# Mutating a nanobody against a DUF3862 domain-containing protein

The target is a DUF3862 domain-containing protein from Gammaproteobacteria.

Target sequence: MKFKNVLFMLSAIMLLSACSKLTKDNYQQLEVGMSEGEVKAILGSADNCSQNIGTLTCVWGDEESKHIKVRFIADAAITFSNNGL

Starting nanobody, numbered sequentially along the chain: QLQLVESGGGLVQAGGSMRLSCAASGTDTPKILGWHRQAPGKQRELVARIAAGRTLYDDSVKGRFTISRDNTKNTVYLQMNSLKVEDTAVYYCAAITYYVTGTGLYWPEYWGQGTQVTVSS

Predicted starting complex, target first:
């Protein structure tokens, strides 16, 4: 019976489905004025978001390593930064 | 520095249309322009904003309201169609400039005085 092979293939598929959207190509698609939803359509769900008065800062990845960071004002992206891409 | 002056508010019947205007003047160039509204007894809420040619609308007005900007006049407009009684509010123009300085990001925010929009049934 090949249940172990099926489980391994499902795990490999899950790994491929979790392929990082933290790429130079995706970073280059970000534009000033994009909403949070527009950015998430490119990068997926953010790993961390921090709300301050008038601003929202979201991070995809790990701030200590590979990441993309976007700051929003009035739900409009105004700054972008990255590391490790 | 920016000063914002709204115009175009007033009384309109449900199903009607109205266009609000907001003229921005001063030494700063606004980067984000938008409209907020405050209905009686409610918090001020974003209606629409435009930033770098990209528009965003509150779900309650999407498809009925259109924000646009004339960059040569530093004027932002809100075209309001298919108006409903629940659109009754004071509408405020808002502008944000932002600068990157040697010490960080700075984003002053400016507000107009508001213009009343009343939608009667």
């Amino acid at each position: 019976m090949k249940f172990k092979n099926v489980l391994f293939m499902l795990s490999a598929i899950m790994l491929l489905s979790a392929c990082s959207k933290l790429t130079k190509d995706n970073y280059q698609q970000l534009e000033v004025g994009m909403s949070e939803g527009e950015v998430k359509a490119i990068l997926g769900s953010a790993d961390n978001c921090s709300q301050n008065i008038g601003t929202l800062t979201c991070v995809w990845g790990d701030e200590e390593s590979k990441h993309i960071k976007v700051r929003f004002i009035a739900d409009a992206a105004i700054t972008f930064s990255n590391n490790g891409l | 520095q920016l000063q914002l002056v709204e115009s175009g508010g007033g009384l309109v019947q449900a199903g009607g249309s109205m266009r609000l205007s907001c003229a921005a003047s001063g030494t700063d160039t606004p980067k984000i322009l938008g409209w907020h509204r405050q209905a009686p007894g409610k918090q001020r809420e974003l209606v629409a904003r435009i930033a770098a040619g990209r528009t965003l609308y509150d779900d309650s007005v999407k498809g009925r309201f259109t924000i646009s900007r004339d960059n040569t006049k530093n004027t932002v407009y809100l075209q309001m169609n298919s108006l409903k009684v629940e659109d009754t509010a004071v509408y405020y123009c808002a502008a944000i400039t932002y600068y990157v300085t040697g010490t960080g990001l700075y984003w002053p925010e400016y507000w107009g005085q508001g213009t009343q929009v009343t939608v009667s049934s």

All structures and binding outcomes here are computed, not measured.

## Design 1: L56R/L105I

Binder Leu56, in CDR2, rests against target Asp75, and Leu105, in CDR3, against target Arg71. Swap in L56R/L105I and the nanobody ends up a weaker binder in the prediction.

The variant cannot be placed reliably, so its contacts are unknown. Arginine beside aspartate looks attractive, but any benefit may be outweighed by poor fit of the arginine or the beta-branched isoleucine.

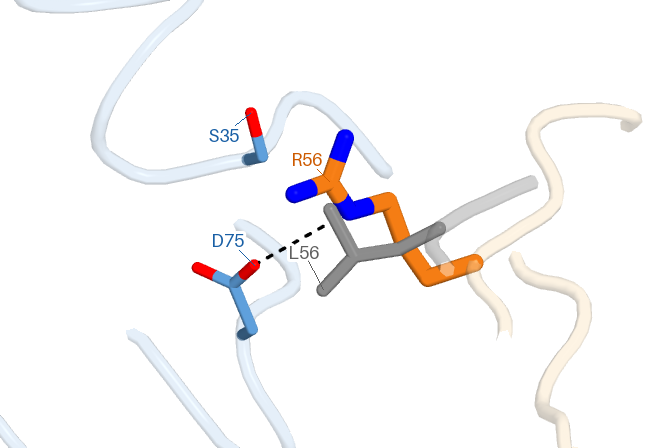
L56R beside target Ser35 and Asp75, with the old side chain gray, the new one orange and target residues blue. Dashes in these pictures mark polar contacts in a single prediction; some don't hold up in repeat predictions, and the text doesn't count them.

## Design 2: A52V/L56F/Y98F

Binder Ala52 and Leu56 in CDR2 touch target Val32 and Asp75, respectively, while Tyr98 in CDR3 meets target Ile78. The A52V/L56F/Y98F variant loses a great deal of predicted affinity.

No dependable binding mode emerges. The larger CDR2 residues may crowd the interface, or the tyrosine hydroxyl may matter.

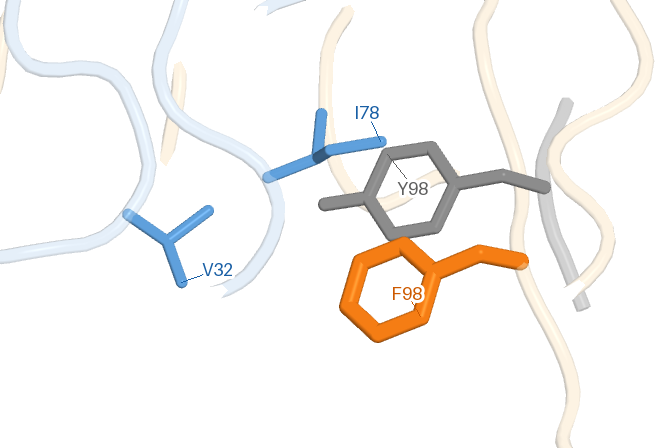
Y98F with target Val32 and Ile78.

## Design 3: Y99S/V100I/E109S

Binder Tyr99, Val100 and Glu109 sit in CDR3 without consistently touching the target. In the model, Y99S/V100I/E109S seems to hurt binding.

The replacements make no stable contact either, although binder Trp107 now reaches target Arg71. The contacts do not explain the decline.

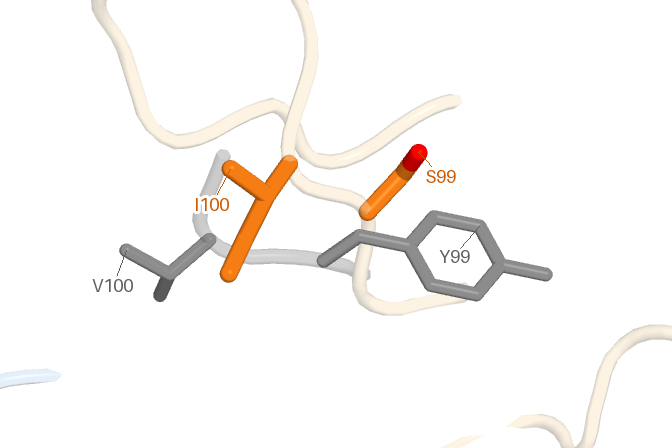
Y99S and V100I, with no target residue close enough to draw.

## Design 4: K31Q

Binder Lys31, in CDR1, has no lasting contact with the target. All told, the K31Q variant is predicted to bind more strongly, and it becomes the baseline.

Gln31 also has no steady partner, but binder Tyr98 gains contact with target Ile73, and binder Leu105 with target Ile78. The benefit is probably indirect: replacing the charged lysine may let CDR3 settle more closely onto these hydrophobic strand residues.

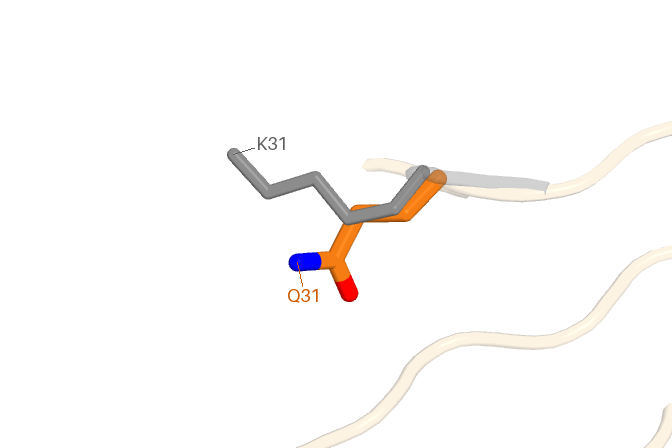
K31Q, with no target residue near enough to show.

## Design 5: D28E

Binder Asp28 is another CDR1 residue with no regular target partner. The mutation D28E lengthens it by a methylene, and what follows for computed binding is impairment.

Glu28 forms no stable contact, and binder Leu105 loses target Ile78. Since the charge is unchanged, a shift in loop geometry is a plausible cause.

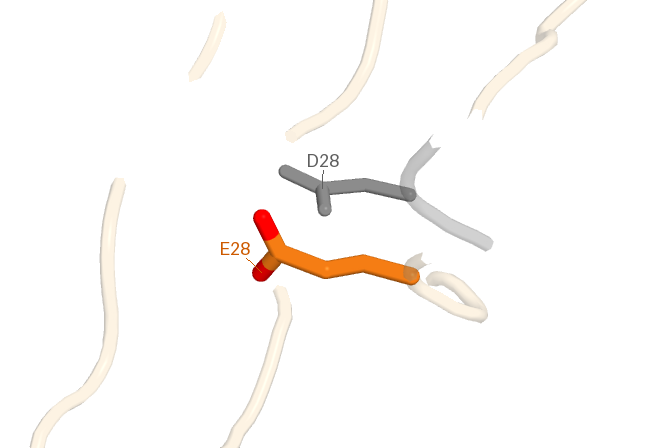
D28E, with no target residue within drawing range.

## Design 6: L105M

In the baseline, binder Leu105 lies against target Arg71, Ile73 and Ile78. The L105M variant shows poorer predicted binding.

Met105 only grazes target Arg71. Binder Tyr98 loses target Ile73 and picks up Thr79, while binder Ile32 gains target Ile78. Branched leucine probably fills this patch better than flexible methionine, and the rearranged neighbors apparently do not compensate.

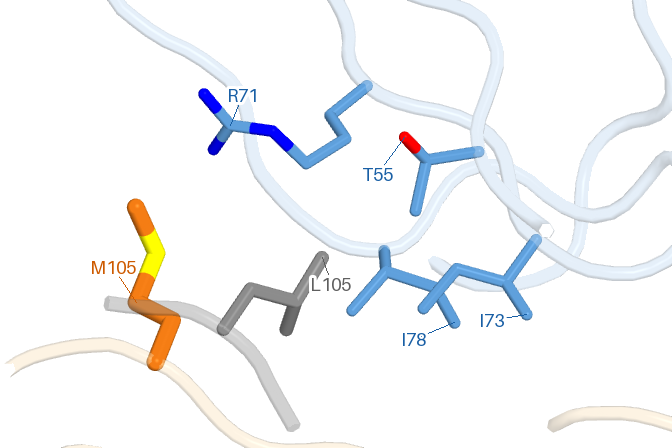
L105M among target Thr55, Arg71, Ile73 and Ile78.

## Design 7: L56G/Y99R/G104D

Binder Leu56 touches target Asp75, whereas Tyr99 and Gly104 in CDR3 have no steady partners. Swap in L56G/Y99R/G104D and the nanobody is expected to end up a weaker binder.

None of the new residues holds a contact. Binder Tyr98 loses target Ile73 and Ile78, and binder Leu105 also loses Ile78. Instead, binder Ile32 and Trp107 reach target Ile78, and framework Leu46 meets target Ala74. Removing the Leu56 side chain may let the nanobody shift, though no mutation is isolated here.

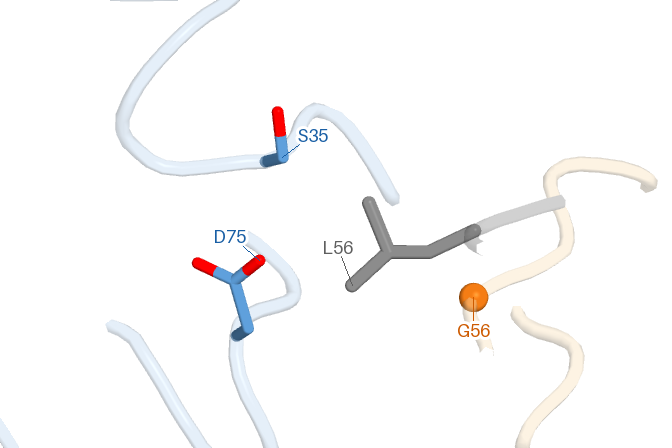
L56G near target Ser35 and Asp75.

## Design 8: V100I/G104D/E109Q

Binder Val100 just brushes target Thr79, while Gly104 and Glu109 make no persistent contact. The V100I/G104D/E109Q variant gains predicted affinity, and these mutations join K31Q in the baseline.

Ile100 now sits against target Thr79, while Asp104 and Gln109 have no stable partners. The extra methyl group may improve packing, but V100I and G104D each appear in an earlier design that fares worse, so the credit belongs to the combination.

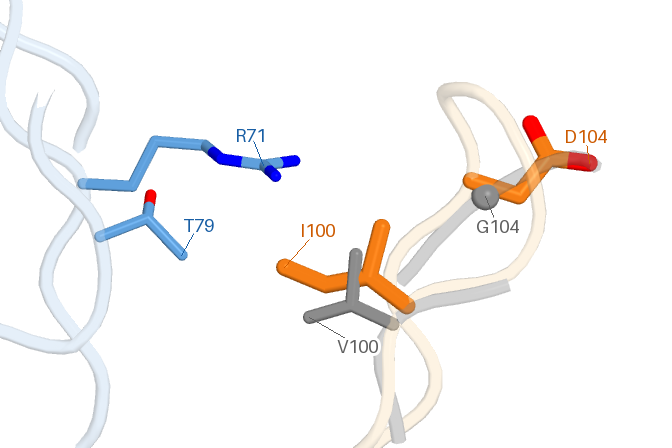
V100I and G104D with target Arg71 and Thr79.

## Design 9: Y99S/I100V

Binder Tyr99 has no consistent contact, and Ile100 leans on target Thr79. In the prediction, Y99S/I100V seems to hurt binding badly.

There is no trustworthy complex to inspect. Both designs containing Ser99 fare worse, hinting that serine unsettles CDR3, but both also change position 100.

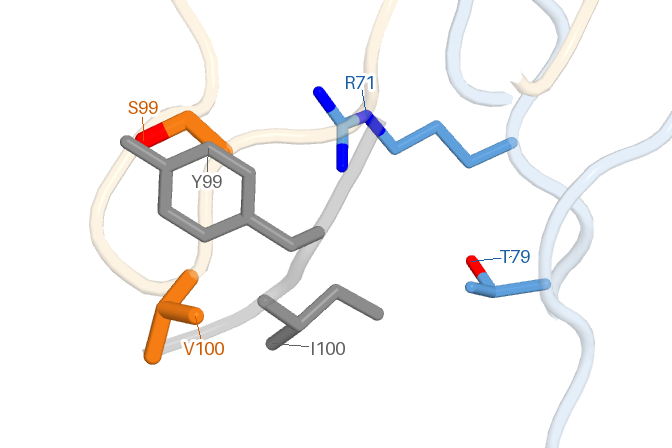
I100V and Y99S with target Arg71 and Thr79.

## Design 10: R49L/I100L

Binder Arg49, in CDR2, hydrogen-bonds to the backbone of target Gly33, Ala74 and Asp75 and rests against Ala76. Binder Ile100 touches target Thr79. All told, the R49L/I100L variant is predicted to bind far more weakly.

Its position on the target is uncertain. A leucine side chain cannot donate the hydrogen bonds with which arginine bridges these target loops, making R49L the likelier cause, although I100L may contribute.

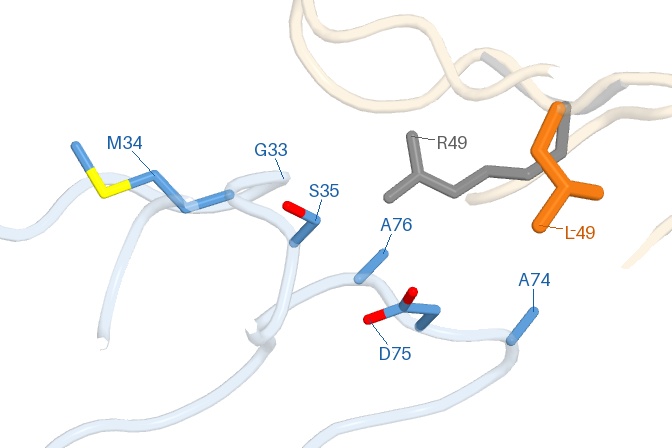
R49L, laid onto the earlier design's pose, with target Gly33, Ala74, Asp75 and Ala76.

## Design 11: I32G/R49L/L105D

Binder Ile32 in CDR1 touches target Ile73, binder Arg49 bonds to the target backbone, and binder Leu105 covers target Ile73 and Ile78. The nanobody is changed by I32G/R49L/L105D, and what follows for modelled binding is severe impairment.

No reliable placement results. Each mutation has a plausible cost: glycine removes packing, leucine removes hydrogen bonds, and aspartate brings a charge to a hydrophobic patch.

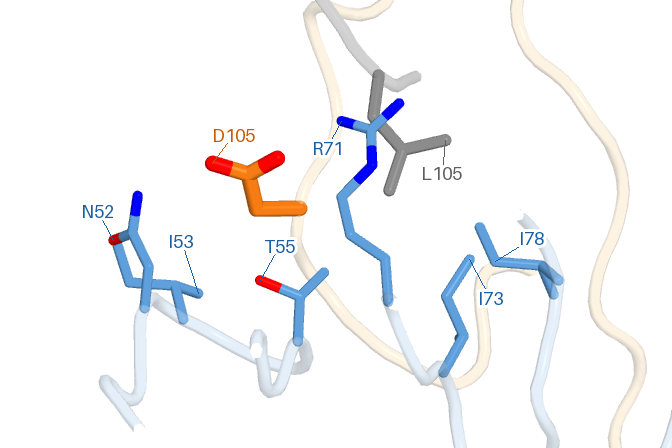
L105D, laid onto the earlier design's pose, with target Thr55, Arg71, Ile73 and Ile78.

## Design 12: Y99R/P108S

Neither Tyr99 nor Pro108, both in the binder's CDR3, stays in contact with the target. The Y99R/P108S variant shows better predicted binding and becomes the baseline.

Arg99 and Ser108 likewise lack steady partners, but binder Thr103 gains a backbone hydrogen bond to target Arg71. Removing proline's constraint may let the loop adjust, though Arg99 could equally be responsible.

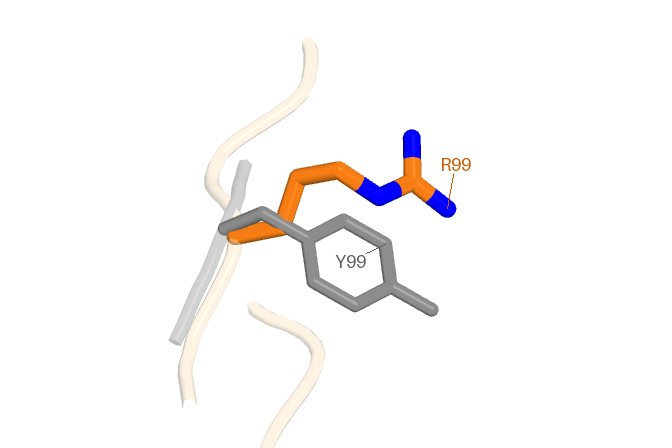
Y99R, with no target residue close enough to appear.

## Design 13: A51V

Binder Ala51, in CDR2, lightly touches target Val32, Gly33 and Ala76. Swap in A51V and the nanobody ends up with weaker predicted binding.

Val51 presses against target Gly33, but binder Tyr98 loses target Ile73. The added bulk may act as a wedge that disturbs packing elsewhere.

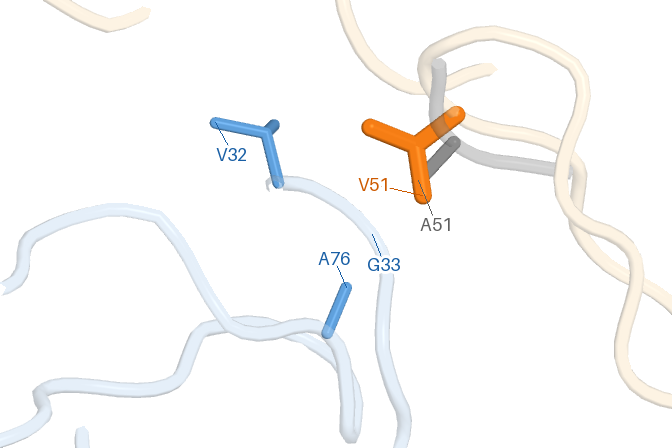
A51V beside target Val32, Gly33 and Ala76.

## Design 14: I100V/Q109A

Binder Ile100 contacts target Thr79, while Gln109 has no regular partner. The I100V/Q109A variant roughly keeps its predicted affinity, and the baseline stays as it is.

Val100 still reaches target Thr79, and Ala109 makes no stable contact. Neither isoleucine nor glutamine seems essential here. That points toward Y99S as the problem in design 9, although the backgrounds differ.

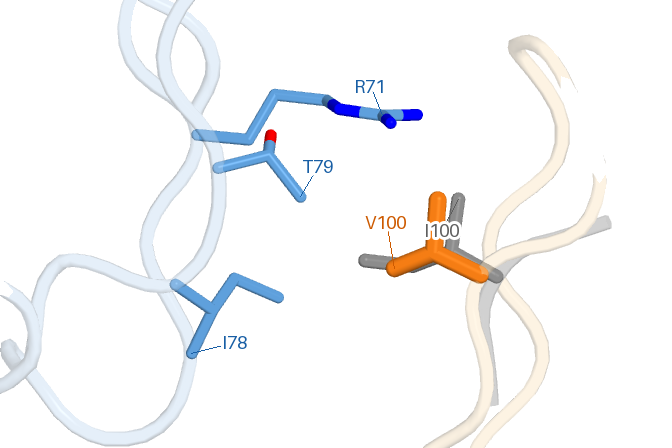
I100V with target Arg71, Ile78 and Thr79.

## Design 15: R54N/Y98V/L105K

Binder Arg54, in CDR2, forms salt bridges with target Glu31 and Glu38 and lies along Gly33 and Met34. Binder Tyr98 and Leu105 share target Ile73 and Ile78, with Leu105 also reaching target Thr55. In the model, R54N/Y98V/L105K seems to hurt binding severely.

The complex is too uncertain to read. Likely costs include the lost charge pairing, the missing aromatic ring and a lysine facing nonpolar side chains.

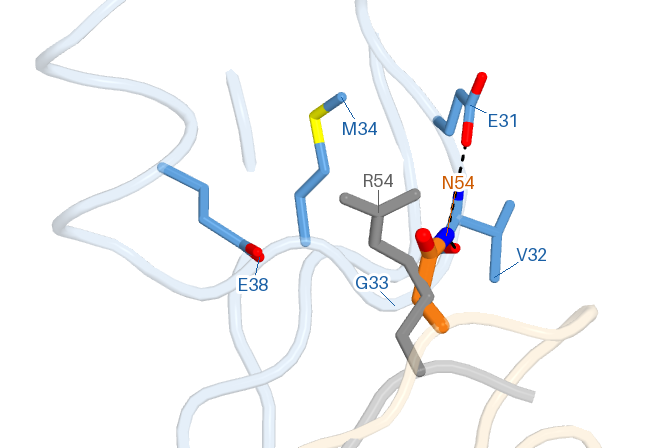
R54N with target Glu31, Gly33, Met34 and Glu38.

## Design 16: R54Q/Y98W

Binder Arg54 pairs with target Glu31 and Glu38, and binder Tyr98 covers target Ile73 and Ile78. All told, the R54Q/Y98W variant is computed to bind far more weakly.

Gln54 only skims target Glu31 through Met34 and Glu38, while Trp98 meets target Val32 and Ile78. Binder Leu105 gains target Arg71, but binder Ile32 and Leu56 lose target Ile73 and Asp75, respectively, and the binder's Thr103 hydrogen bond disappears. Neutral glutamine cannot replace the salt bridges, and tryptophan may displace its neighbors, so either could drive the loss.

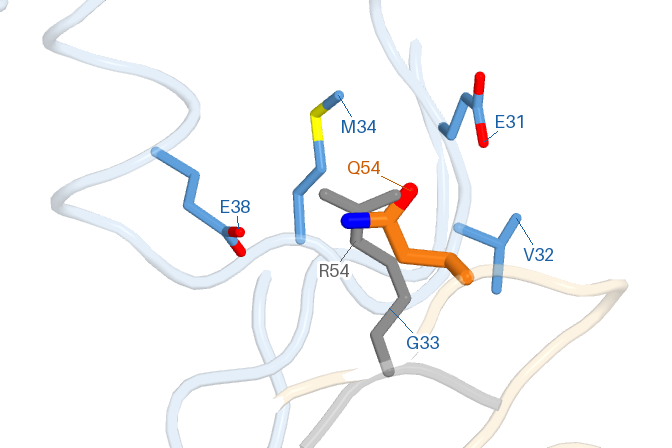
R54Q with target Glu31, Gly33, Met34 and Glu38.

## The resulting nanobody

The best overall is design 12, carrying K31Q/Y99R/V100I/G104D/P108S/E109Q. Its predicted binding is far better than that of the starting nanobody, and its interface is modelled with moderate confidence.

Final sequence: QLQLVESGGGLVQAGGSMRLSCAASGTDTPQILGWHRQAPGKQRELVARIAAGRTLYDDSVKGRFTISRDNTKNTVYLQMNSLKVEDTAVYYCAAITYRITGTDLYWSQYWGQGTQVTVSS

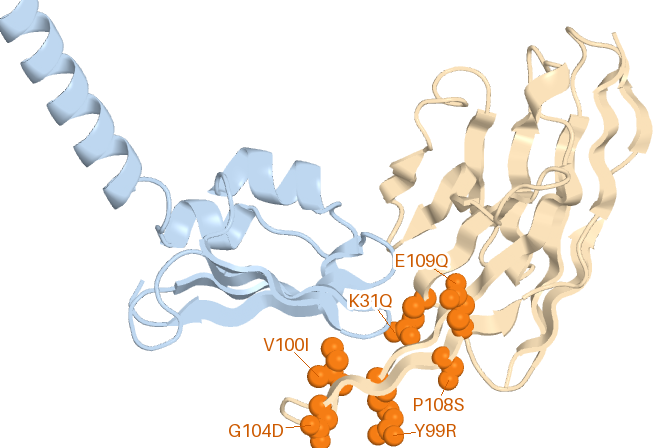
The final complex, with the target pale blue, the binder pale orange and side chains that differ from the start as orange spheres.

## What this target wants from a binder

In CDR2, the predictions favor arginine at position 49 to hydrogen-bond to the target backbone at Gly33, Ala74 and Asp75, and at 54 to pair with target Glu31 and Glu38. Every design replacing either fares far worse, though always alongside other mutations. Nearby, they favor keeping the binder's small Ala51 and Ala52, along with Leu56.

Around target Ile73 and Ile78, they favor well-fitted hydrophobic side chains. Binder Ile32, Ile96, Tyr98, Leu105 and Trp107 converge on Ile73, with Tyr98 and Leu105 also covering Ile78. At binder position 100, isoleucine or valine can meet target Thr79, while binder Thr103 supplies a backbone hydrogen bond to target Arg71.

The predictions argue against adding bulk at binder position 51 or replacing Leu105, even with methionine. They also disfavor Glu28 and, less certainly, Ser99. The modelled gains come from keeping the core contacts and changing residues at or beyond the edge of the interface, which probably helps the loops seat against the target.